A tryptophan in a loop near the start of the chain is the landmark of this site, which is otherwise rich in charged residues. The target is a GST N-terminal domain-containing protein from Marispirochaeta, and the binder is a nanobody.

Target: MAKERERSWKIMFDYVDFQHREGSIKDRELKLFALSTCGFCKKAMAFLEENNLDYEYIFVDLIDSEVKNKIKADFEKRFEKKMLFPTLIVDDEEFLVGFIKFYWQKLAA

Starting binder: QLQLVESGGGLVQAGGSMRLSCAASRNIETSLMGWHRQAPGKQRELVAKIRRRRTNYADSVKGRFTISRDNTKNTVYLQMNSLKVEDTAVYYCAAIERYTIEEYWGQGTQVTVSS

Co-folded model of the target and the binder:
């Protein structure tokens, strides 16, 4: 599994119709999974935008349930964790769960 | 359309070094870029990939090969050191556009490692 992942020639979650928020800082590939009614998710988005970080997002509560279930399954398979919100995928290699400014500040460094 | 043009292949003795280049027709800063190779009678395999700040390598080339990118020249490189006869293959540059997920391939360049 880890060896197969390292040899993979694809972009994770390529079936998701992300919304793109262009930022001038494109050092990292950022994919935000959020809920439209979640206050911490809104704080996470504000942080990314305040720091001019280029990112994509999707509100998982507003998409087809089949796609939502696939997102959760693929995340759990890859990271061996249940997906909580907000979750930020970094370079398809790492993830940050919950908006915790201390950890998210390192994206802008 | 993104065009990719490889250069730098040829004949080299085992233990030697060679640098491949892949010139892109436009900006590749946000693209997943990679080198693949196909040896005679074998399936094409990913050798190295680079996206933003991260690189990944096939186990068979770790420590010997280095992928790098020069965004000002829209060029990706593969530095190949300590070459082995087993590295003989056609090497292909490839790209996946981040937002459109469109995949592009170069024509390939032959690398032949002689003993």
């Amino acid at each position: 599994m880890a060896k197969e992942r390292e040899r993979s020639w694809k972009i994770m979650f390529d079936y998701v119709d992300f919304q793109h928020r262009e930022g001038s800082i494109k050092d990292r590939e950022l994919k935000l999974f959020a809920l439209s009614t979640c206050g911490f998710c809104k704080k996470a988005m504000a942080f990314l935008e305040e720091n001019n970080l280029d990112y994509e997002y999707i509100f998982v509560d507003l998409i087809d349930s089949e796609v939502k279930n696939k997102i959760k399954a693929d995340f759990e398979k890859r990271f061996e964790k249940k997906m909580l919100f907000p979750t930020l995928i970094v370079d398809d290699e790492e993830f940050l769960v919950g908006f915790i400014k201390f950890y998210w500040q390192k994206l802008a460094a | 359309q993104l065009q990719l043009v490889e250069s730098g292949g040829g004949l080299v003795q085992a233990g030697g070094s060679m640098r491949l280049s892949c010139a892109a027709s436009r900006n590749i800063e946000t693209s997943l870029m990679g080198w693949h190779r196909q040896a005679p009678g074998k399936q094409r395999e990913l050798v190295a990939k680079i996206r933003r700040r991260r690189t990944n390598y096939a186990d068979s080339v770790k420590g010997r090969f280095t992928i790098s990118r020069d965004n000002t020249k829209n060029t990706v490189y593969l530095q190949m050191n300590s070459l082995k006869v087993e590295d003989t293959a056609v090497y292909y540059c490839a790209a996946i556009e981040r937002y459109t997920i469109e995949e592009y391939w170069g024509q390939g360049t032959q690398v032949t490692v002689s003993s």

Every structure and every effect on binding here comes from computation, not experiment. Numbering runs sequentially along each chain, without an antibody scheme. Each round makes replacements in the reference, the best binder so far.

## Round 1: L32T/M33D

Problem: In CDR1, binder L32 rests on target W9, which M33 only grazes. Is the L32T/M33D variant a poorer binder than the reference?

Solution: Yes, a far poorer one is predicted, with no reliable pose. A polar group and a charge probably make unsuitable neighbours for tryptophan.

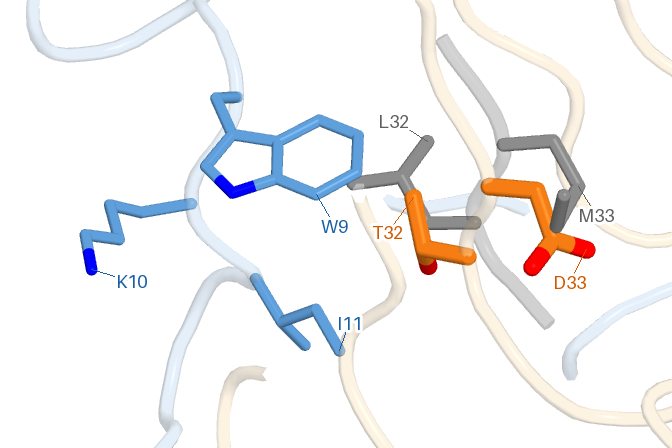
L32T/M33D, with old side chains gray, new ones orange, and target W9, K10 and I11 blue. Each close-up shows one of several predicted models, with close polar atoms joined by dashes; the text goes by what most predictions agree on, which may be fewer bonds.

## Round 2: R53H/R54Y

Problem: Both CDR2 arginines lie near the target's positive R28, and R54 forms salt bridges with target D91 and E94. Could you check whether R53H/R54Y makes a stronger partner?

Solution: No, a weaker one, as modelled. Both new residues hydrogen-bond to target D54, apparently too little compensation for the lost bridges.

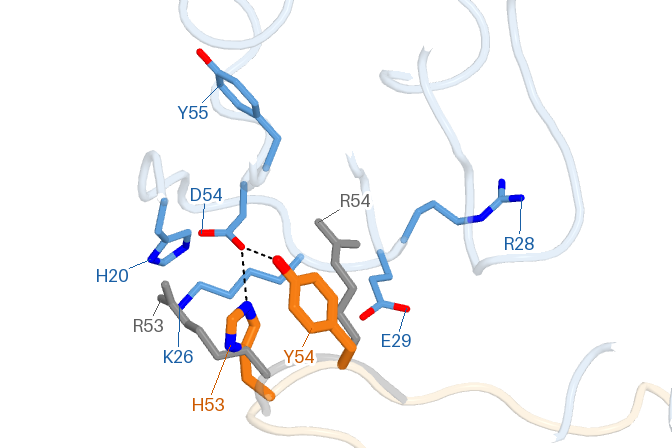
R53H/R54Y near target K26, R28 and D54, with the old binder overlaid on the new pose.

## Round 3: Y99R/I101G

Problem: In CDR3, Y99 hydrogen-bonds to target H20 and D54, and I101 touches target D14. After Y99R/I101G, does the binder attach better?

Solution: No, it is expected to attach far less well. No dependable pose emerges, perhaps because losing both the ring and the isoleucine strips away packing surface.

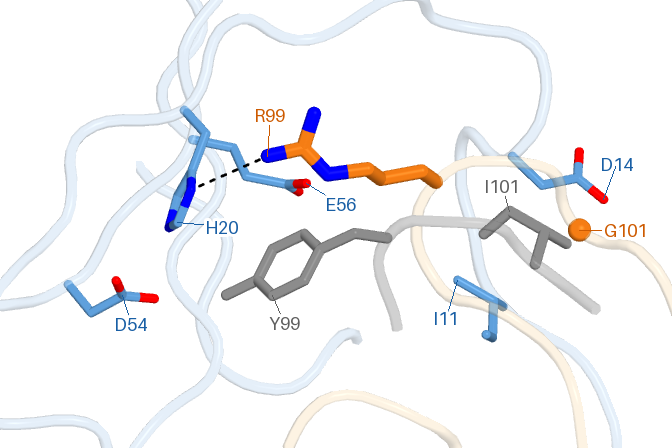
Y99R/I101G beside target D14, H20 and D54.

## Round 4: R51K/N56Y

Problem: In CDR2, R51 pairs with target D92, while N56 brushes target E93. Does R51K/N56Y bind more tightly than the reference?

Solution: No, far less tightly by prediction. With no credible pose, contacts cannot explain why.

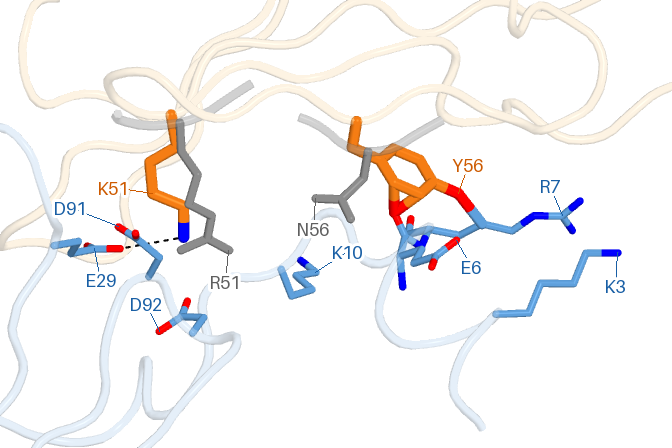
R51K/N56Y beside target E6, R7 and D92.

## Round 5: R51Q/R98K

Problem: Binder R51 bridges to target D92, and R98 in CDR3 to target E29 and E56. With R51Q/R98K, is binding tightened or loosened?

Solution: Tightened, by the look of the model, and this becomes the reference. K98 keeps both bridges, while Q51 only skims the target. Binder R54 loses its bridges but also its proximity to target R28. Smaller side chains may let the loops settle better.

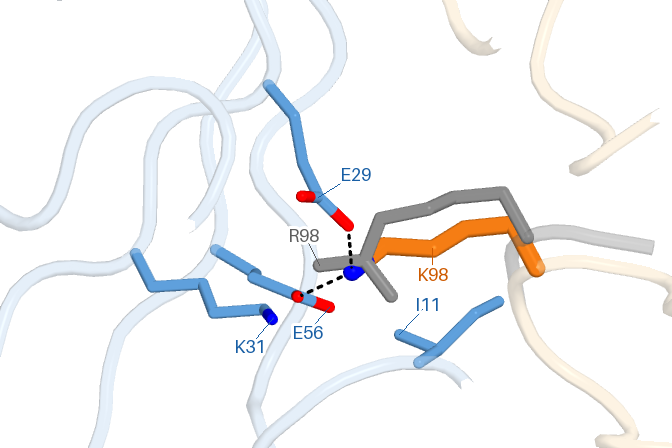
R98K among target I11, E29, K31 and E56.

## Round 6: N56T/I101Y

Problem: Binder N56 grazes target E6 and E93, and I101 meets target D14. What is your verdict on N56T/I101Y: tighter, looser or the same?

Solution: Tighter, as computed, and both replacements are kept. T56 lies against target R7, and Y101 spans target I11 and D14. Either added contact could account for the gain.

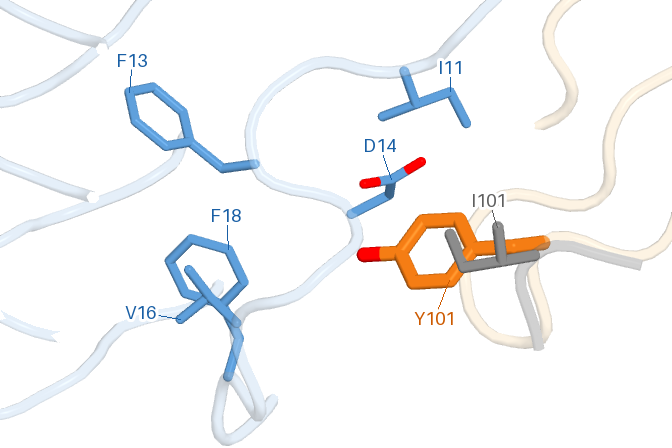
I101Y beside target I11, F13 and D14.

## Round 7: E29Q/K98F

Problem: The binder's own E29, in CDR1, touches target K26, while K98 pairs with target E29 and E56. Is E29Q/K98F a poorer binder?

Solution: Yes, much poorer in the prediction. Q29 scarcely reaches target K26. F98 sits against the two acids without balancing their charge, a likely cost.

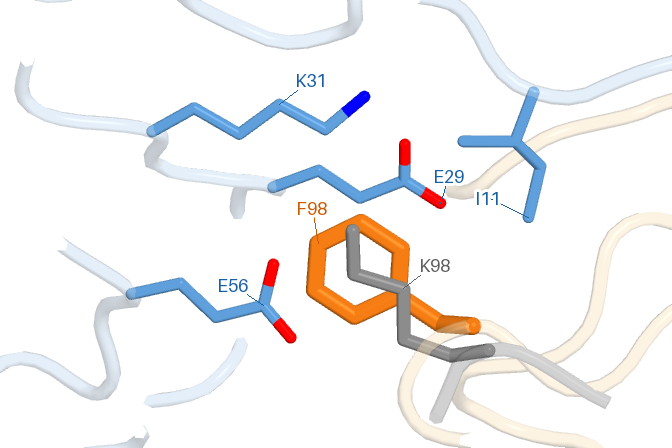
K98F among target I11, E29, K31 and E56.

## Round 8: L32W/Q51R

Problem: Binder L32 nestles against target W9, K10 and I11, and Q51 hydrogen-bonds to target E29. Can you tell whether L32W/Q51R gives the target a stronger partner?

Solution: No, a far weaker one is predicted, without a trustworthy pose. Either larger side chain may crowd the interface.

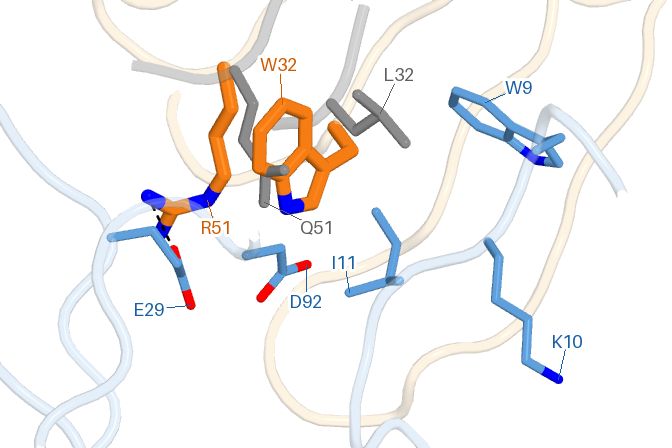
L32W/Q51R near target W9, I11 and E29.

## Round 9: Q51R/K98R

Problem: Binder Q51 and K98 both engage target E29, and K98 also reaches target E56. Would you say the binder attaches better after Q51R/K98R?

Solution: No, its modelled attachment is much worse. R51 bridges to target E29 and D92 and R98 to target D54, but binder R52 loses its hold on target R28 and E29. New salt bridges seemingly help little when they unsettle a neighbour.

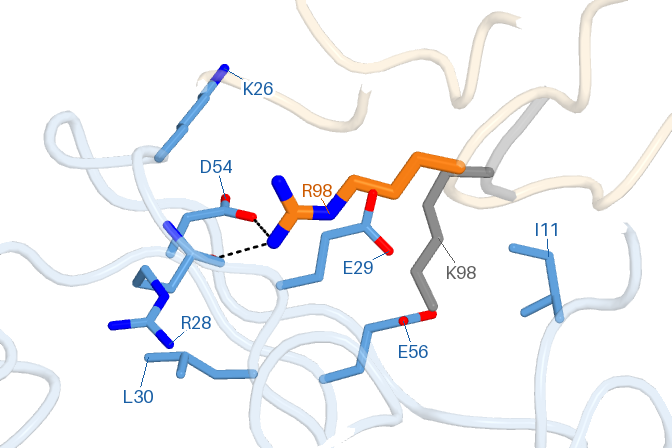
K98R near target R28, E29, D54 and E56.

## Round 10: T30F/R54H

Problem: In CDR1, T30 hardly reaches target K26; binder R54 touches target D91 and E93 and bridges to E94. Does T30F/R54H bind more tightly?

Solution: Yes, more tightly by prediction, making it the new reference. F30 leans on target K26, H54 keeps the packing without the bridge, and binder R52 gains a bridge to target E29. A ring against lysine's hydrocarbon stem plausibly helps, though neither replacement is tested alone.

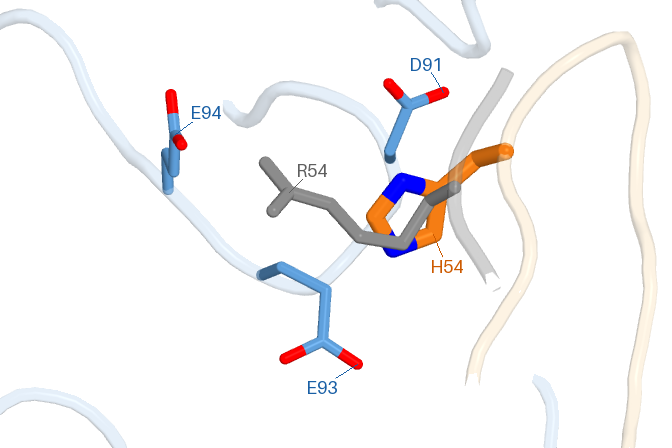
R54H beside target D91, E93 and E94.

## Round 11: R52Q/Y57E

Problem: In CDR2, R52 hydrogen-bonds to the target's K26 backbone and bridges to its E29 and D54; Y57 grazes target R7. Does R52Q/Y57E tighten or loosen binding?

Solution: It loosens it greatly, according to the model. Q52 makes only glancing contact and E57 nothing lasting. Losing arginine's network is the likelier cause.

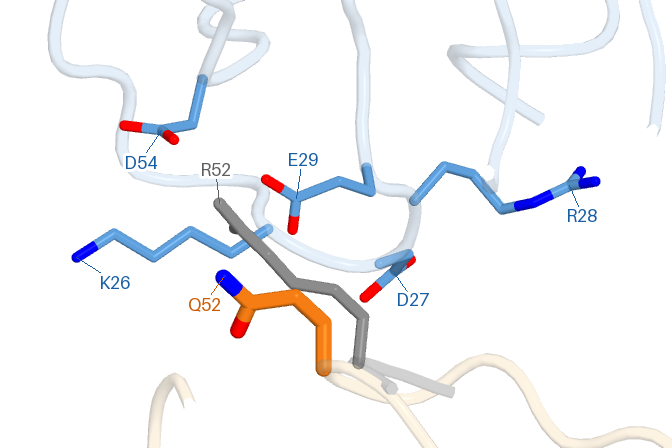
R52Q beside target K26, E29 and D54.

## Round 12: H54R/Y101S

Problem: Binder H54 rests on target D91 and E93, and Y101 on target I11 and D14. How do you judge H54R/Y101S: tighter, looser or the same?

Solution: Looser, as computed. R54 gains bridges to target D91 and E94 but approaches the target's R28, while S101 hydrogen-bonds to target D14 and gives up I11. Repulsion and lost packing may outweigh the new bonds.

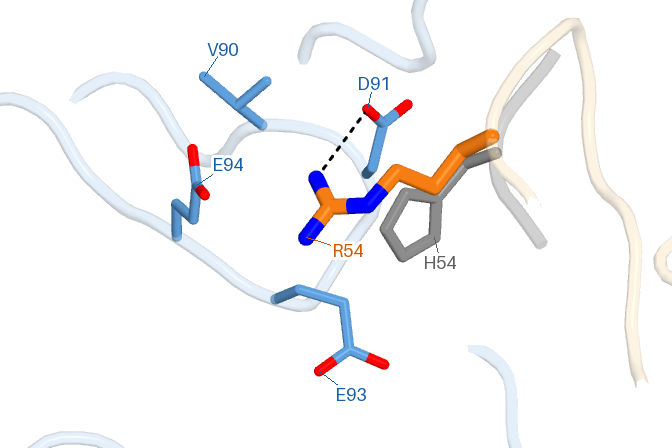
H54R beside target D91, E93 and E94.

## Round 13: R52N/I96Q

Problem: Binder R52 grips the target loop from K26 to E29, and I96 in CDR3 covers target W9, K10 and I11. Is R52N/I96Q a poorer binder?

Solution: Yes, it is predicted to be far poorer. N52 hydrogen-bonds to target E29, and Q96 to the target's I11 backbone while leaving W9. These bonds probably cannot replace salt bridges and hydrophobic cover.

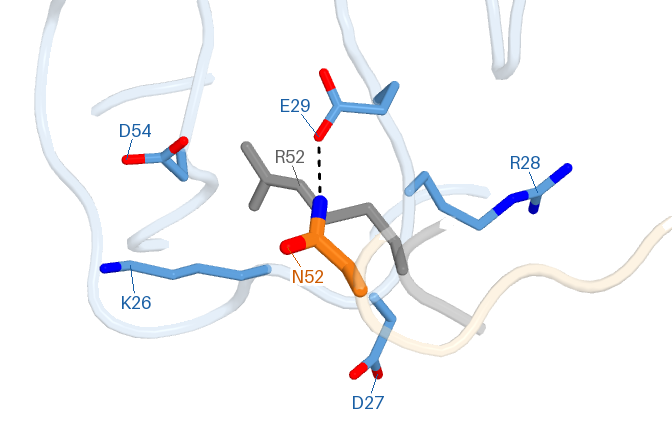
R52N beside target K26, E29 and D54.

## Round 14: L32I/A94L

Problem: Binder L32 and A94, at the base of CDR3, both touch target W9. Could you work out whether L32I/A94L makes a stronger partner?

Solution: No, a much weaker one is expected, and no convincing pose appears. Both positions stay hydrophobic, which suggests that shape matters around the tryptophan.

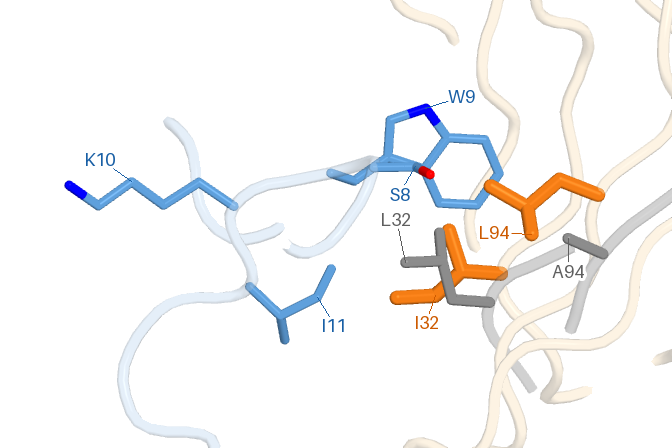
L32I/A94L around target W9, K10 and I11.

## Round 15: A94L/Y101H

Problem: Binder A94 meets target W9, and Y101 covers target I11 and D14. After A94L/Y101H, does the binder attach better?

Solution: No, far less well in the model. L94 still touches target W9, but H101 misses target I11, and binder L32, L46 and K98 each shed a contact. Leucine's bulk may wedge the surfaces apart.

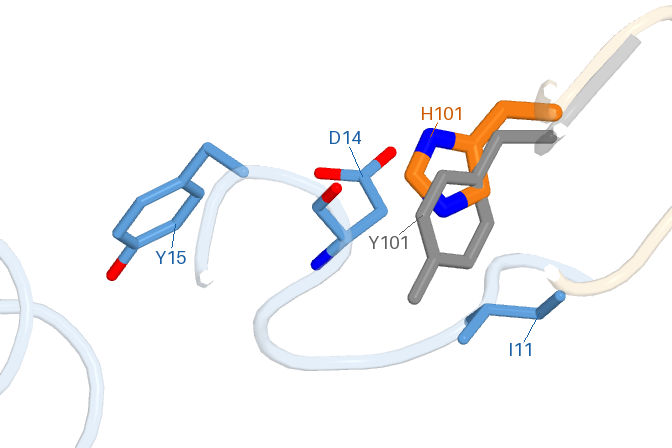
Y101H beside target I11, D14 and Y15.

## Round 16: Q51R/K98Y

Problem: Binder Q51 lies against target E29, and K98 bridges to that acid and target E56. Does Q51R/K98Y bind more tightly than the reference?

Solution: No, predicted binding is far looser, with no settled pose. Tyrosine cannot supply lysine's charge, and R51 may add crowding.

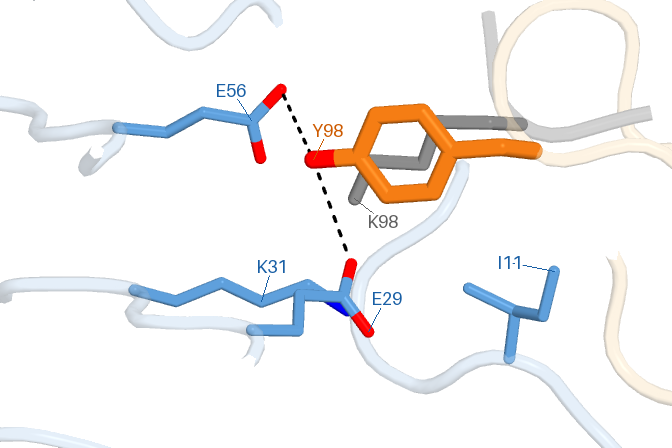
K98Y among target I11, E29, K31 and E56.

## Round 17: R52S/K98D

Problem: Between them, binder R52 and K98 pair with target E29, D54 and E56. With R52S/K98D, is binding tightened or loosened?

Solution: Sharply loosened, going by the prediction, which yields no reliable pose. Two positive charges vanish, and the acidic patch presumably repels aspartate.

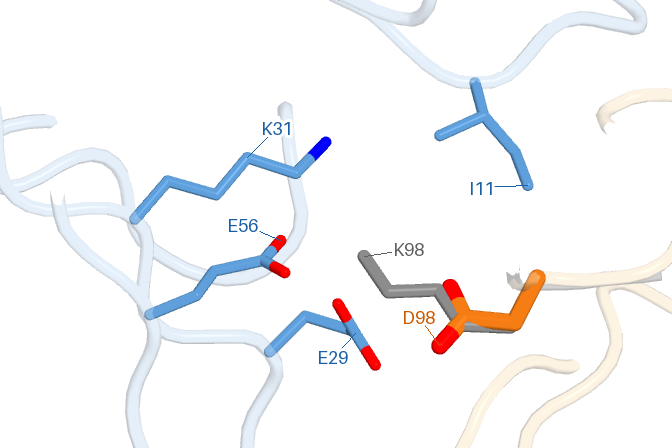
K98D near target E29, K31 and E56, with the variant overlaid on the earlier pose.

## Round 18: Q51M/Y101H

Problem: Binder Q51 touches target E29, and Y101 touches target I11 and D14. What is your call on Q51M/Y101H: tighter, looser or the same?

Solution: Looser, as modelled. M51 adds contact with target D91 and D92, and H101 bonds to the target's D14 backbone but loses I11. Methionine may suit these acids poorly, and the smaller ring may cover too little.

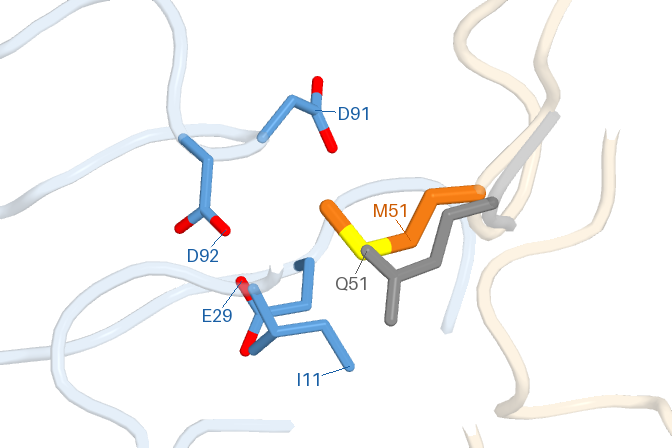
Q51M beside target E29, D91 and D92.

## Round 19: Q51R/H54R

Problem: Binder Q51 sits on target E29, and H54 on target D91 and E93. Is Q51R/H54R a poorer binder than the reference?

Solution: Yes, far poorer by computation. The arginines bridge to target D92 and D91, but R54 nears target R28, and binder L32, L46 and R52 lose contacts. Accommodating both long side chains probably disturbs the wider fit.

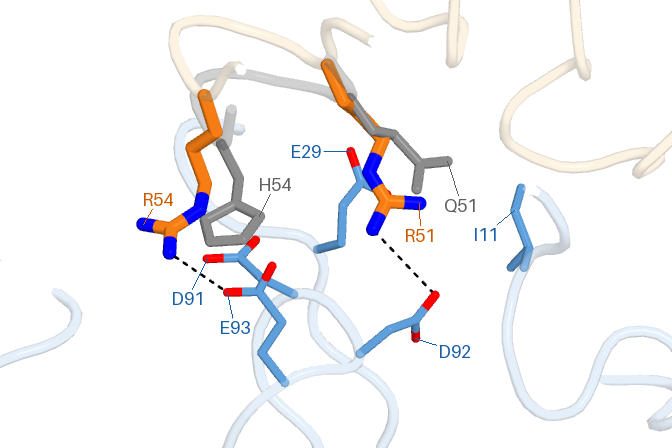
Q51R/H54R near target E29, D91 and D92.

## What the target wants

The best design comes from round 10. It carries T30F/R51Q/R54H/N56T/R98K/I101Y and is predicted to bind far better than the start, with a confidently modelled interface.

Final binder: QLQLVESGGGLVQAGGSMRLSCAASRNIEFSLMGWHRQAPGKQRELVAKIQRRHTTYADSVKGRFTISRDNTKNTVYLQMNSLKVEDTAVYYCAAIEKYTYEEYWGQGTQVTVSS

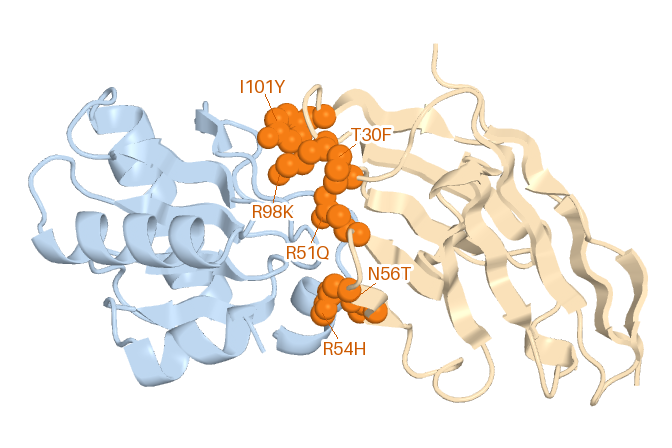
The final complex, with the target pale blue, the binder pale orange and the replaced side chains as orange spheres.

The predictions favor a close-fitting, largely hydrophobic cradle for target W9, built from binder L32, A94 and I96 with framework H36 and L46. Binder E103 hydrogen-bonds to the tryptophan, and K49 to the target backbone nearby. Variants that put bulkier or polar residues at 32, 94 or 96 all fare badly.

They also favor precisely placed positive charge: binder R52 for target E29, D54 and the K26 backbone, and binder K98 for target E29 and E56. At the edges, the preferred binder lays F30 on target K26 and Y101 across target I11 and D14.

The predictions argue against shortening binder residue 52, removing the charge at 98, or placing arginine at 51 and 54, where glutamine and histidine appear to suit better despite the nearby acids. Because every replacement comes paired with another, each preference for a single position remains an inference.